# Fitting a helical minibinder to the loops of Obg

How can a pair of helices grip a surface made mostly of loops? This site on the Obg domain of the GTPase Obg from Bifidobacterium longum mixes greasy side chains, charged groups and exposed backbone, and any polar group that a binder covers must give up some of its water.

Target sequence: SDFVDRVTVHVKGGDGGNGSAGIRREKYKPLAGPNGGNGGDGGSVVFVADRNATSLLDYRFMPHRVAGSGTMGLGDNKDGSKGEDLILPVPCGTVVFEARGEQGKAKHPGAQLADLRHEGDRCVVAQGGAGGLGNIALANKTRRAPGFALLGELGEERDVILELKSI

Starting minibinder, 85 residues: SKADEMNVENHRQLLAQVKRMTKKALAEESPGFKRKQIKRTLENIKGLKEASENLKGEVESEDLKAQLQSIIDQLIAMRDILEAQ

Predicted complex (target, then binder):
Amino acid sequence: SDFVDRVTVHVKGGDGGNGSAGIRREKYKPLAGPNGGNGGDGGSVVFVADRNATSLLDYRFMPHRVAGSGTMGLGDNKDGSKGEDLILPVPCGTVVFEARGEQGKAKHPGAQLADLRHEGDRCVVAQGGAGGLGNIALANKTRRAPGFALLGELGEERDVILELKSI
Amino acid sequence: SKADEMNVENHRQLLAQVKRMTKKALAEESPGFKRKQIKRTLENIKGLKEASENLKGEVESEDLKAQLQSIIDQLIAMRDILEAQ
């Protein structure tokens, strides 16, 4: 039948953006303070109970859901933008489970993560990664050496199972 | 110099984030994601270690050199722990 009461969804939070290393200033100003901005945090994947959602069918057809990544930090101490959260509607009464089982094989429910009974109930299922810190670069008269900045943290990546109890 | 002092302080701030990344990776229970987190953290450790070694060679203050060596030593310790996973 067309009714879908259980589905595995592959979710990934967005990666954090990399930090920026250094200020490239041509104007006469002191090189005091930080000059590379931080990367933006990645967005998280969130299921939200929505009374207008009536089935899990969309997740069968599009089971991969990825939140937006943060952008790289900018010069002049400007941070990158935060990645957008991915807000995914599910019917009220949807239960969210860890997915257990071998890669590439059918999976089954593990621990219950949430029971999304009422409109607005929510569950973060994949956390976005933190943006990488920026750093200050030292320019010297003999060379322009970039500073160092951290790569952003990866967004969380996992499988979950959505199960809709009979209404 | 003040620029050197600021650079060493910035390296300490970078070290703090690497420490948080290391702690998160060690606590991760999902084996696949843990491996990815370790790989990413090791990339940051390698980069910060190289940057700290380069800065240590450029600064003149023995106090700042010692601070940078402490940062390098901590990065080596974290690398060794993560590689043993």

Every structure and every effect on binding here is computed, a plausible guess rather than a measurement. Each mutant is built on the running best, initially the starting design, and compared with it. Residues belong to the binder unless labelled as the target's.

## 1. L14T, R40S, E58S

L14 rests against target L133, F148 and L150, R40 hydrogen-bonds to target G152's backbone, and E58 pairs with target R143. Which should bind more strongly, mutant or running best?

Prediction: The running best, by far. The mutant cannot be placed reliably, perhaps because shorter side chains surrender packing and polar contacts together.

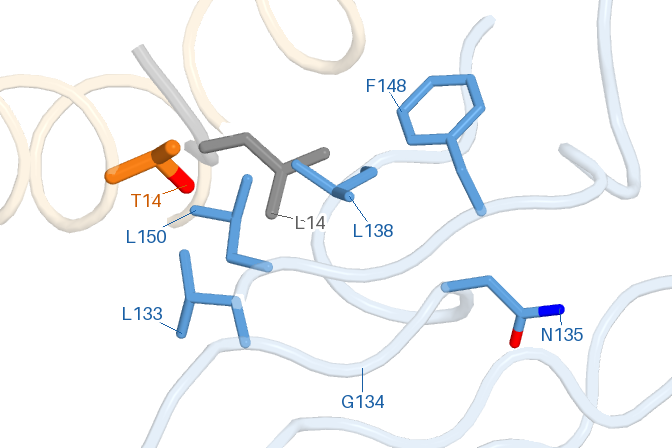
L14T near target L133, F148 and L150, with the old side chain gray, the new one orange and target residues blue. In every panel, a dashed line is a polar contact in that particular model; the text counts only contacts that most of the models share.

## 2. Q13M, R40Y, N44M

Q13 grazes target L133, while R40 and N44 hydrogen-bond to the backbone of target G152 and L151, respectively. Do these edits impair predicted binding?

Prediction: Yes, severely. No convincing complex emerges. Methionine cannot replace an amide's hydrogen bond, and tyrosine may not reproduce arginine's.

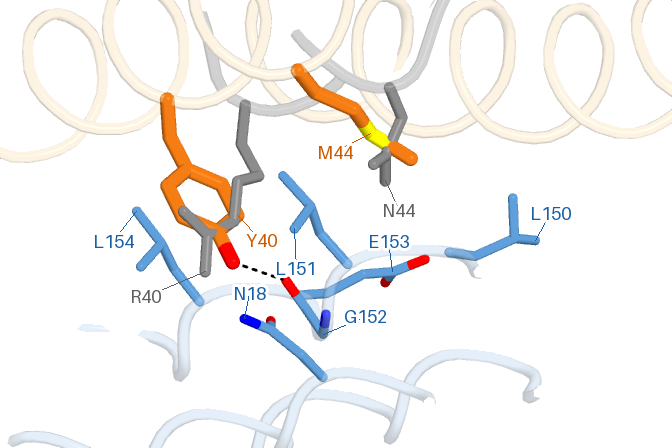
R40Y and N44M beside target L150, L151 and G152.

## 3. Q17L, F33R

Q17 hydrogen-bonds to the backbone of target G131 and L133, and F33 covers target L154 through E156. Is the expected effect on affinity enhancing, neutral or detrimental?

Prediction: Strongly detrimental. The binder shifts, and L17 only brushes target L150. R33 pairs with target E157 but approaches the target's positive K12. Lost hydrogen bonds and repulsion may both contribute.

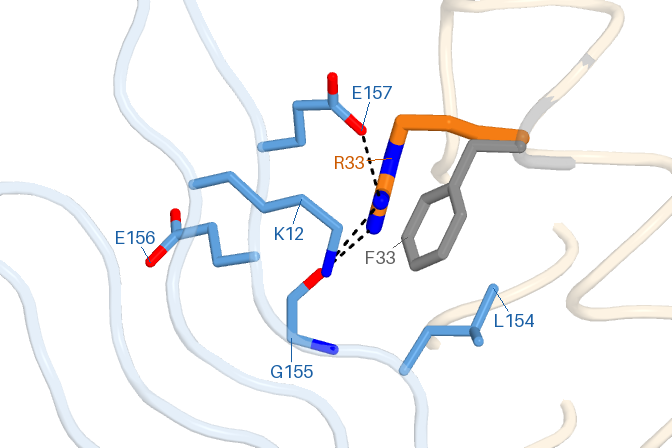
F33R near target K12 and E157, with the old binder overlaid on the new pose.

## 4. N7V, Q13N, F33T

N7 touches target L138, Q13 skims target L133, and F33 lies over target L154 through E156. Would you expect affinity to move up or down?

Prediction: Probably down. T33 hydrogen-bonds to target E157, but the binder shifts and K36 loses its salt bridge there. Threonine may be a poor substitute for a broad ring.

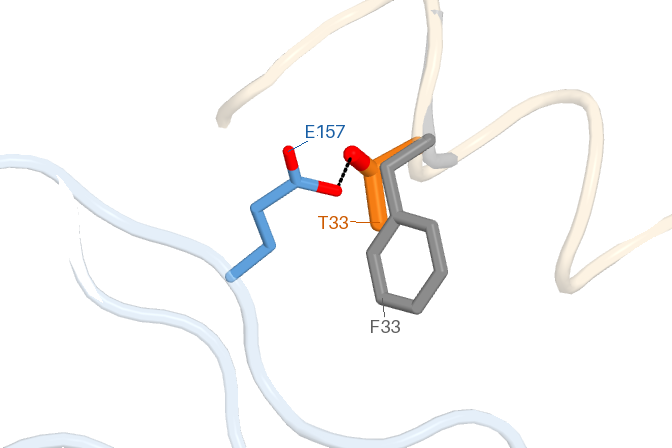
F33T beside target E157, with the old binder superimposed on the new pose.

## 5. N10L, L14N, A51F

N10 meets target I136, L14 contacts target L133, F148 and L150, and A51 touches target F148. Which should hold the target more tightly, mutant or running best?

Prediction: The mutant, which becomes the running best. L10 retains target I136, N14 keeps only target L150, and F51 spans target I136 and F148. Added nonpolar surface may outweigh the packing lost at position 14.

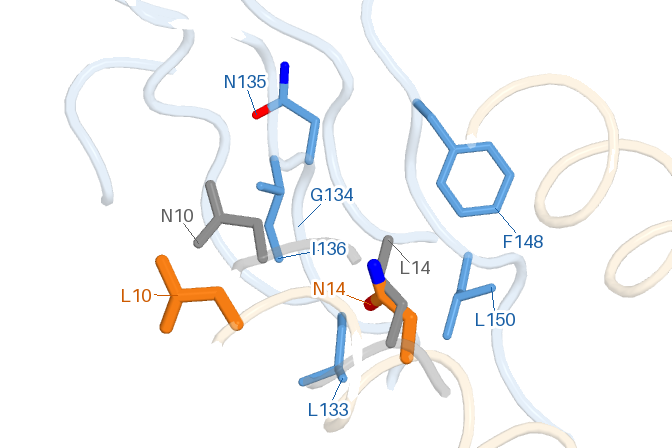
L14N and N10L near target I136, F148 and L150.

## 6. L10N, N14M

L10 leans on target I136, and N14 on target L150. Does predicted binding suffer?

Prediction: Yes. N10 hydrogen-bonds to target I136's backbone and M14 reaches target L133, F148 and L150, gains that leave the decline unexplained. Elsewhere, F33 loses some packing and Q17 its bond to target E153, which may matter.

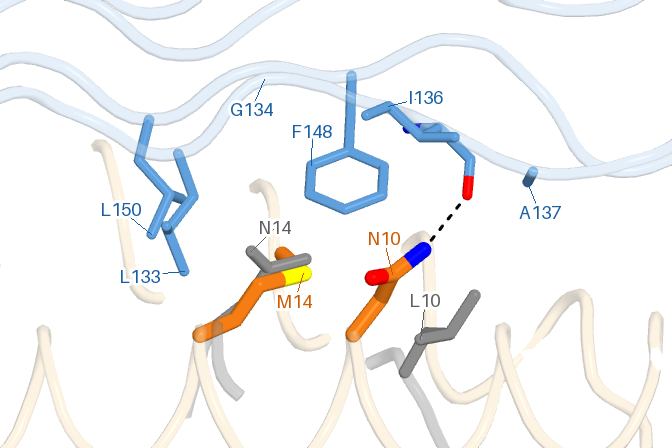
N14M and L10N near target L133, I136 and F148.

## 7. Q13V, F51V

Q13 hardly reaches target L133, while F51 bridges target I136 and F148. How would you classify the modelled effect on affinity?

Prediction: Detrimental. V51 touches target L138 and F148, and Q17 loses hydrogen bonds to target L133 and E153. These indirect losses may matter more than side-chain size.

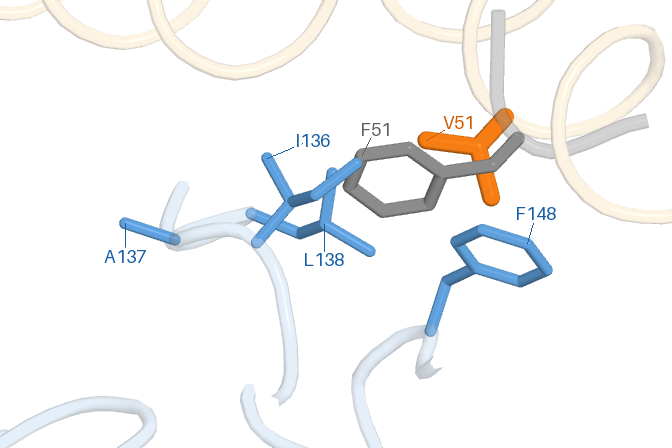
F51V among target I136, L138 and F148.

## 8. H11K, N14M, S30L

H11 grazes target I136, N14 touches target L150, and S30, in the binder's loop, has no steady partner. Does predicted affinity rise or fall?

Prediction: It rises slightly, and all three edits are carried forward. M14 contacts target L133, F148 and L150, L30 brushes target E157 and R158, and K11 makes no lasting contact. Refilling the hydrophobic patch plausibly helps.

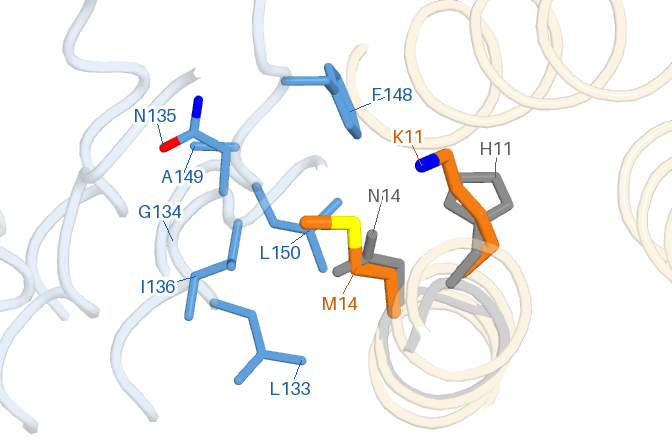
N14M and H11K near target L133, I136, F148 and L150.

## 9. V18D, E43L

V18 sits against target L150, and E43 against target L151. Which is expected to bind better, mutant or running best?

Prediction: The running best, by a wide margin. The mutant finds no dependable binding position. Burying aspartate's charge against leucine is a likely cost, though E43L may share the blame.

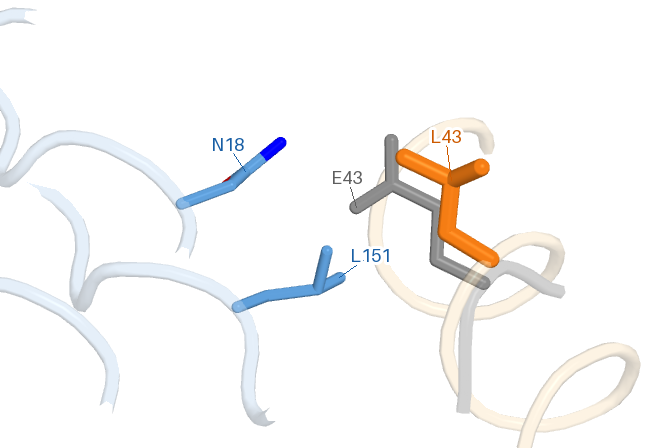
E43L near target N18 and L151, with the old binder overlaid on the new pose.

## 10. M14W, R40Q, F51Y

M14 fills the hydrophobic patch, R40 bonds to target G152's backbone, and F51 now lies along target P146 through F148. Is modelled binding impaired?

Prediction: Yes, greatly. Yet W14 adds contacts with target G134 through I136, Q40 preserves the backbone bond, and Y51 retains target P146 and F148. The contacts offer no clear explanation, although tryptophan may crowd the site.

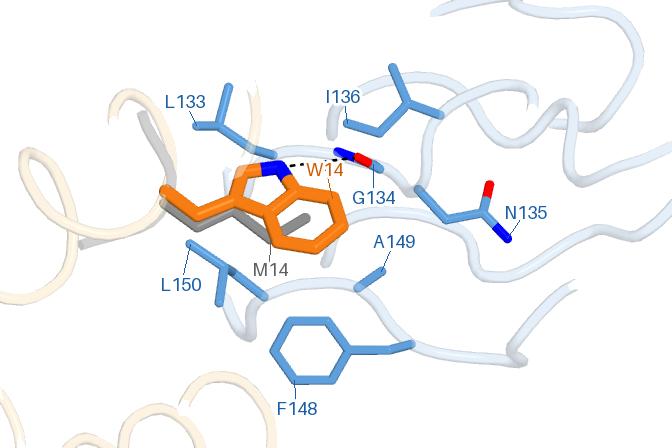
M14W against target L133 through I136, F148 and L150.

## 11. N7Q, L30N, F51A

N7 skims target I136 through L138, L30 brushes target E157 and R158, and F51 covers target P146 through F148. Is the predicted effect enhancing, neutral or detrimental?

Prediction: Roughly neutral, so the running best stands. Q7 settles against target L138 and A51 keeps target F148, suggesting the ring is dispensable here.

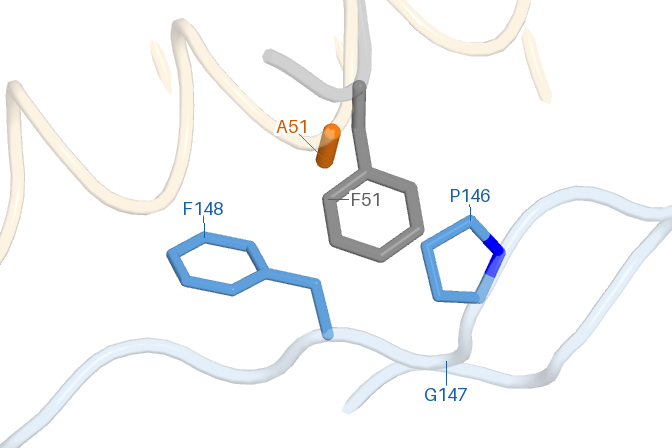
F51A beside target P146, G147 and F148.

## 12. Q13L, M14E

Q13 lightly touches target L133, while M14 nestles among target L133, F148 and L150. Which way would you expect affinity to move?

Prediction: Neither way, it seems, and the edits are dropped. E14 keeps the same partners. Perhaps its methylene groups supply the packing while its charge stays near water.

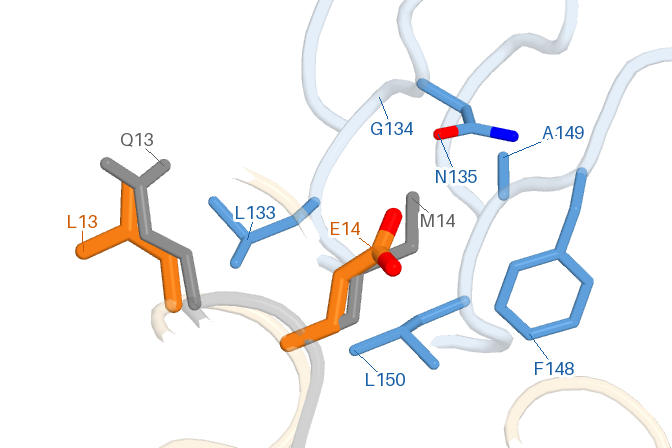
M14E and Q13L near target L133, F148 and L150.

## 13. N7Q, P31K, F33L

N7 grazes target I136 through L138, P31 has no stable contact, and F33 meets target L154, E156 and E157. Should mutant or running best bind more strongly?

Prediction: They look equivalent, so nothing is kept. L33 retains only target E157. Q7 bonds to target A137's backbone and D4 pairs with target K141, possibly compensating.

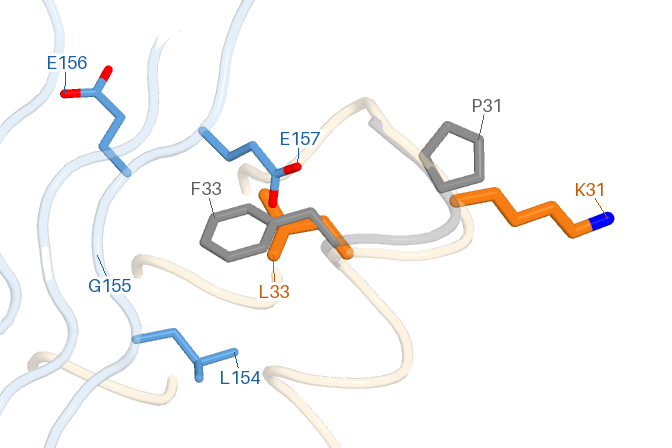
F33L and P31K with target L154 through E157.

## 14. N7Q, Q37L, F51A

N7 brushes target I136 through L138, Q37 just reaches target L154, and F51 rests along target P146 through F148. Do the edits weaken predicted binding?

Prediction: Yes. Q7 gains backbone bonds and A51 touches target L138 and F148, but M14 loses target F148. Mutant 11 tolerates N7Q and F51A, so the difference presumably involves positions 30 or 37.

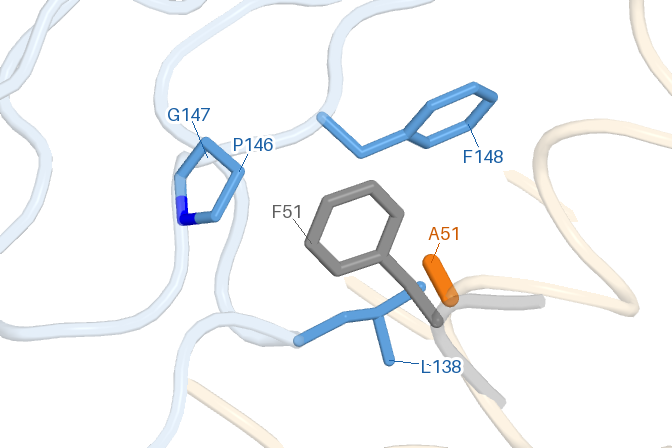
F51A near target L138 and P146 through F148.

## 15. A3G, L10N, E29P

A3 touches target L138, L10 lies against target N135 and I136, and loop residue E29 lacks a steady partner. Would you predict an enhancing, neutral or detrimental effect?

Prediction: Enhancing, giving a new running best. N10 keeps that packing and hydrogen-bonds to the backbone of target G134 and I136, while proline may stiffen the binder's loop. L10N also appears in the poorer mutant 6, so any benefit seems to depend on context.

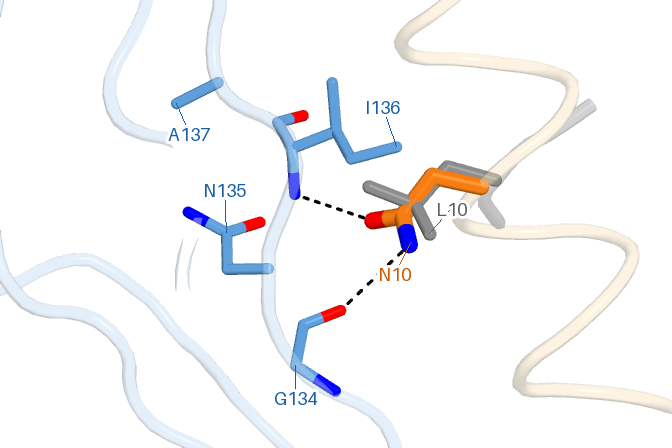
L10N beside target G134 through A137.

## 16. N7E, N10T, F51A

N7 contacts target L138, N10 bonds to target G134 and I136, and F51 covers target G147 and F148. Does computed affinity go up or down?

Prediction: Neither appreciably, and the running best stays. E7 forms a salt bridge with target R143, while T10 bonds only to target I136. Gain and loss may cancel.

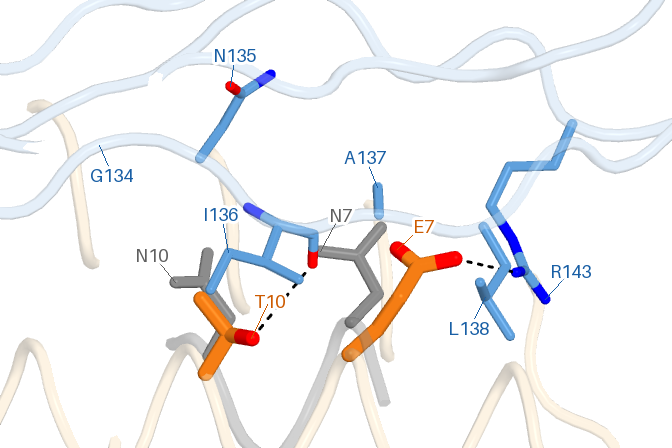
N7E and N10T near target G134, I136 and R143.

## 17. N7E, F51A

Again N7 starts against target L138, and F51 against target G147 and F148. With N10 retained, which should bind more tightly, mutant or running best?

Prediction: The mutant, which takes over as the running best. E7 lies against target A137 and L138 and pairs with target R144, while A51 keeps target F148. Charge pairing plausibly helps. Only position 10 differs from mutant 16, so asparagine is favored over threonine here, perhaps for its additional backbone bond.

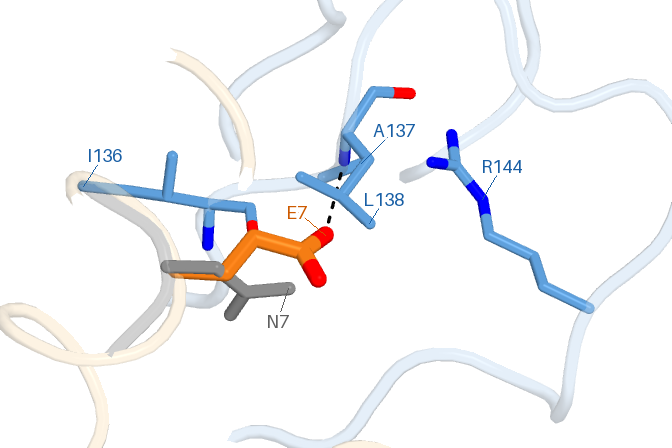
N7E beside target A137, L138 and R144.

## 18. K24R, P31K, Q37L

K24 pairs with target E153, P31 has no regular partner, and Q37 skims target L154. Is predicted binding harmed?

Prediction: No, it stays about the same, and the edits are not kept. R24 preserves the salt bridge and bonds to target L154's backbone, while L37 rests on that leucine. These extra contacts apparently add little.

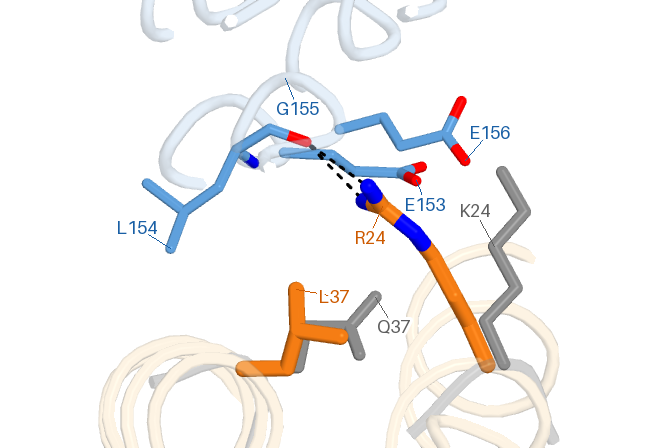
K24R and Q37L near target E153 and L154.

## 19. E7M, Q37V, A51Y

E7 pairs with target R144, Q37 grazes target L154, and A51 touches target F148. Is the expected effect enhancing, neutral or detrimental?

Prediction: About neutral, leaving the running best in place. M7 lines target I136 through L138, and Y51 spreads over target A145 through F148. Broader packing may offset the lost salt bridge.

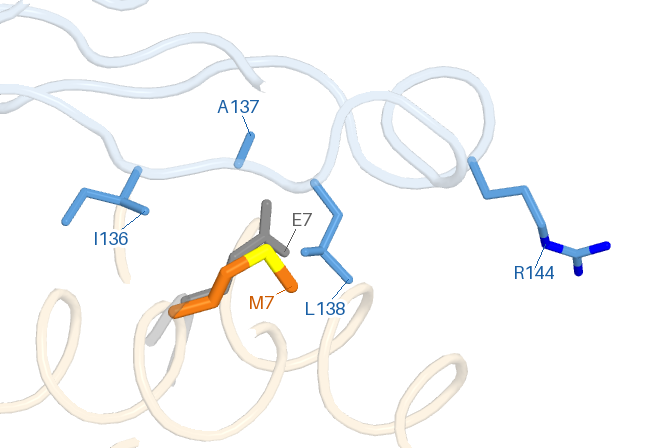
E7M near target I136, L138 and R144.

## What this target wants

Mutant 17 is the overall best and is predicted to bind far better than the start. Its net edits are A3G, N7E, H11K, L14M, E29P and S30L.

Final sequence: SKGDEMEVENKRQMLAQVKRMTKKALAEPLPGFKRKQIKRTLENIKGLKEASENLKGEVESEDLKAQLQSIIDQLIAMRDILEAQ

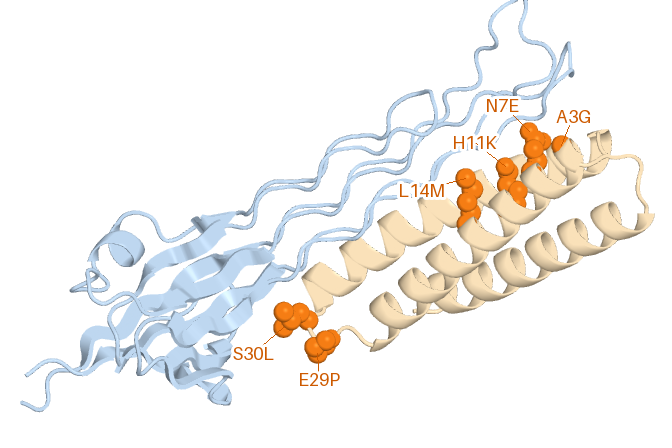
The final complex, with the target pale blue, the binder pale orange and side chains that differ from the start as orange spheres.

The predictions favor nonpolar packing surrounded by hydrogen bonds to the target's loop backbone. On the first helix, M14 and V18 cover the patch formed by target L133, F148 and L150, although position 14 also accepts glutamate. N10 and Q17, with R40 and N44 on the second helix, supply the backbone bonds.

At the edges, the favored design offers complementary charges: E7 for target R144, K24 for target E153, and K36 for target E157. Position 33 suits phenylalanine, with leucine tolerated, and alanine suffices at 51.

The predictions argue against aspartate at 18, threonine or tryptophan at 14, arginine at 33, and replacing the backbone-bonding residues at 17, 40 and 44. Each of these warnings comes from combined edits, so the blame on any single one remains an inference.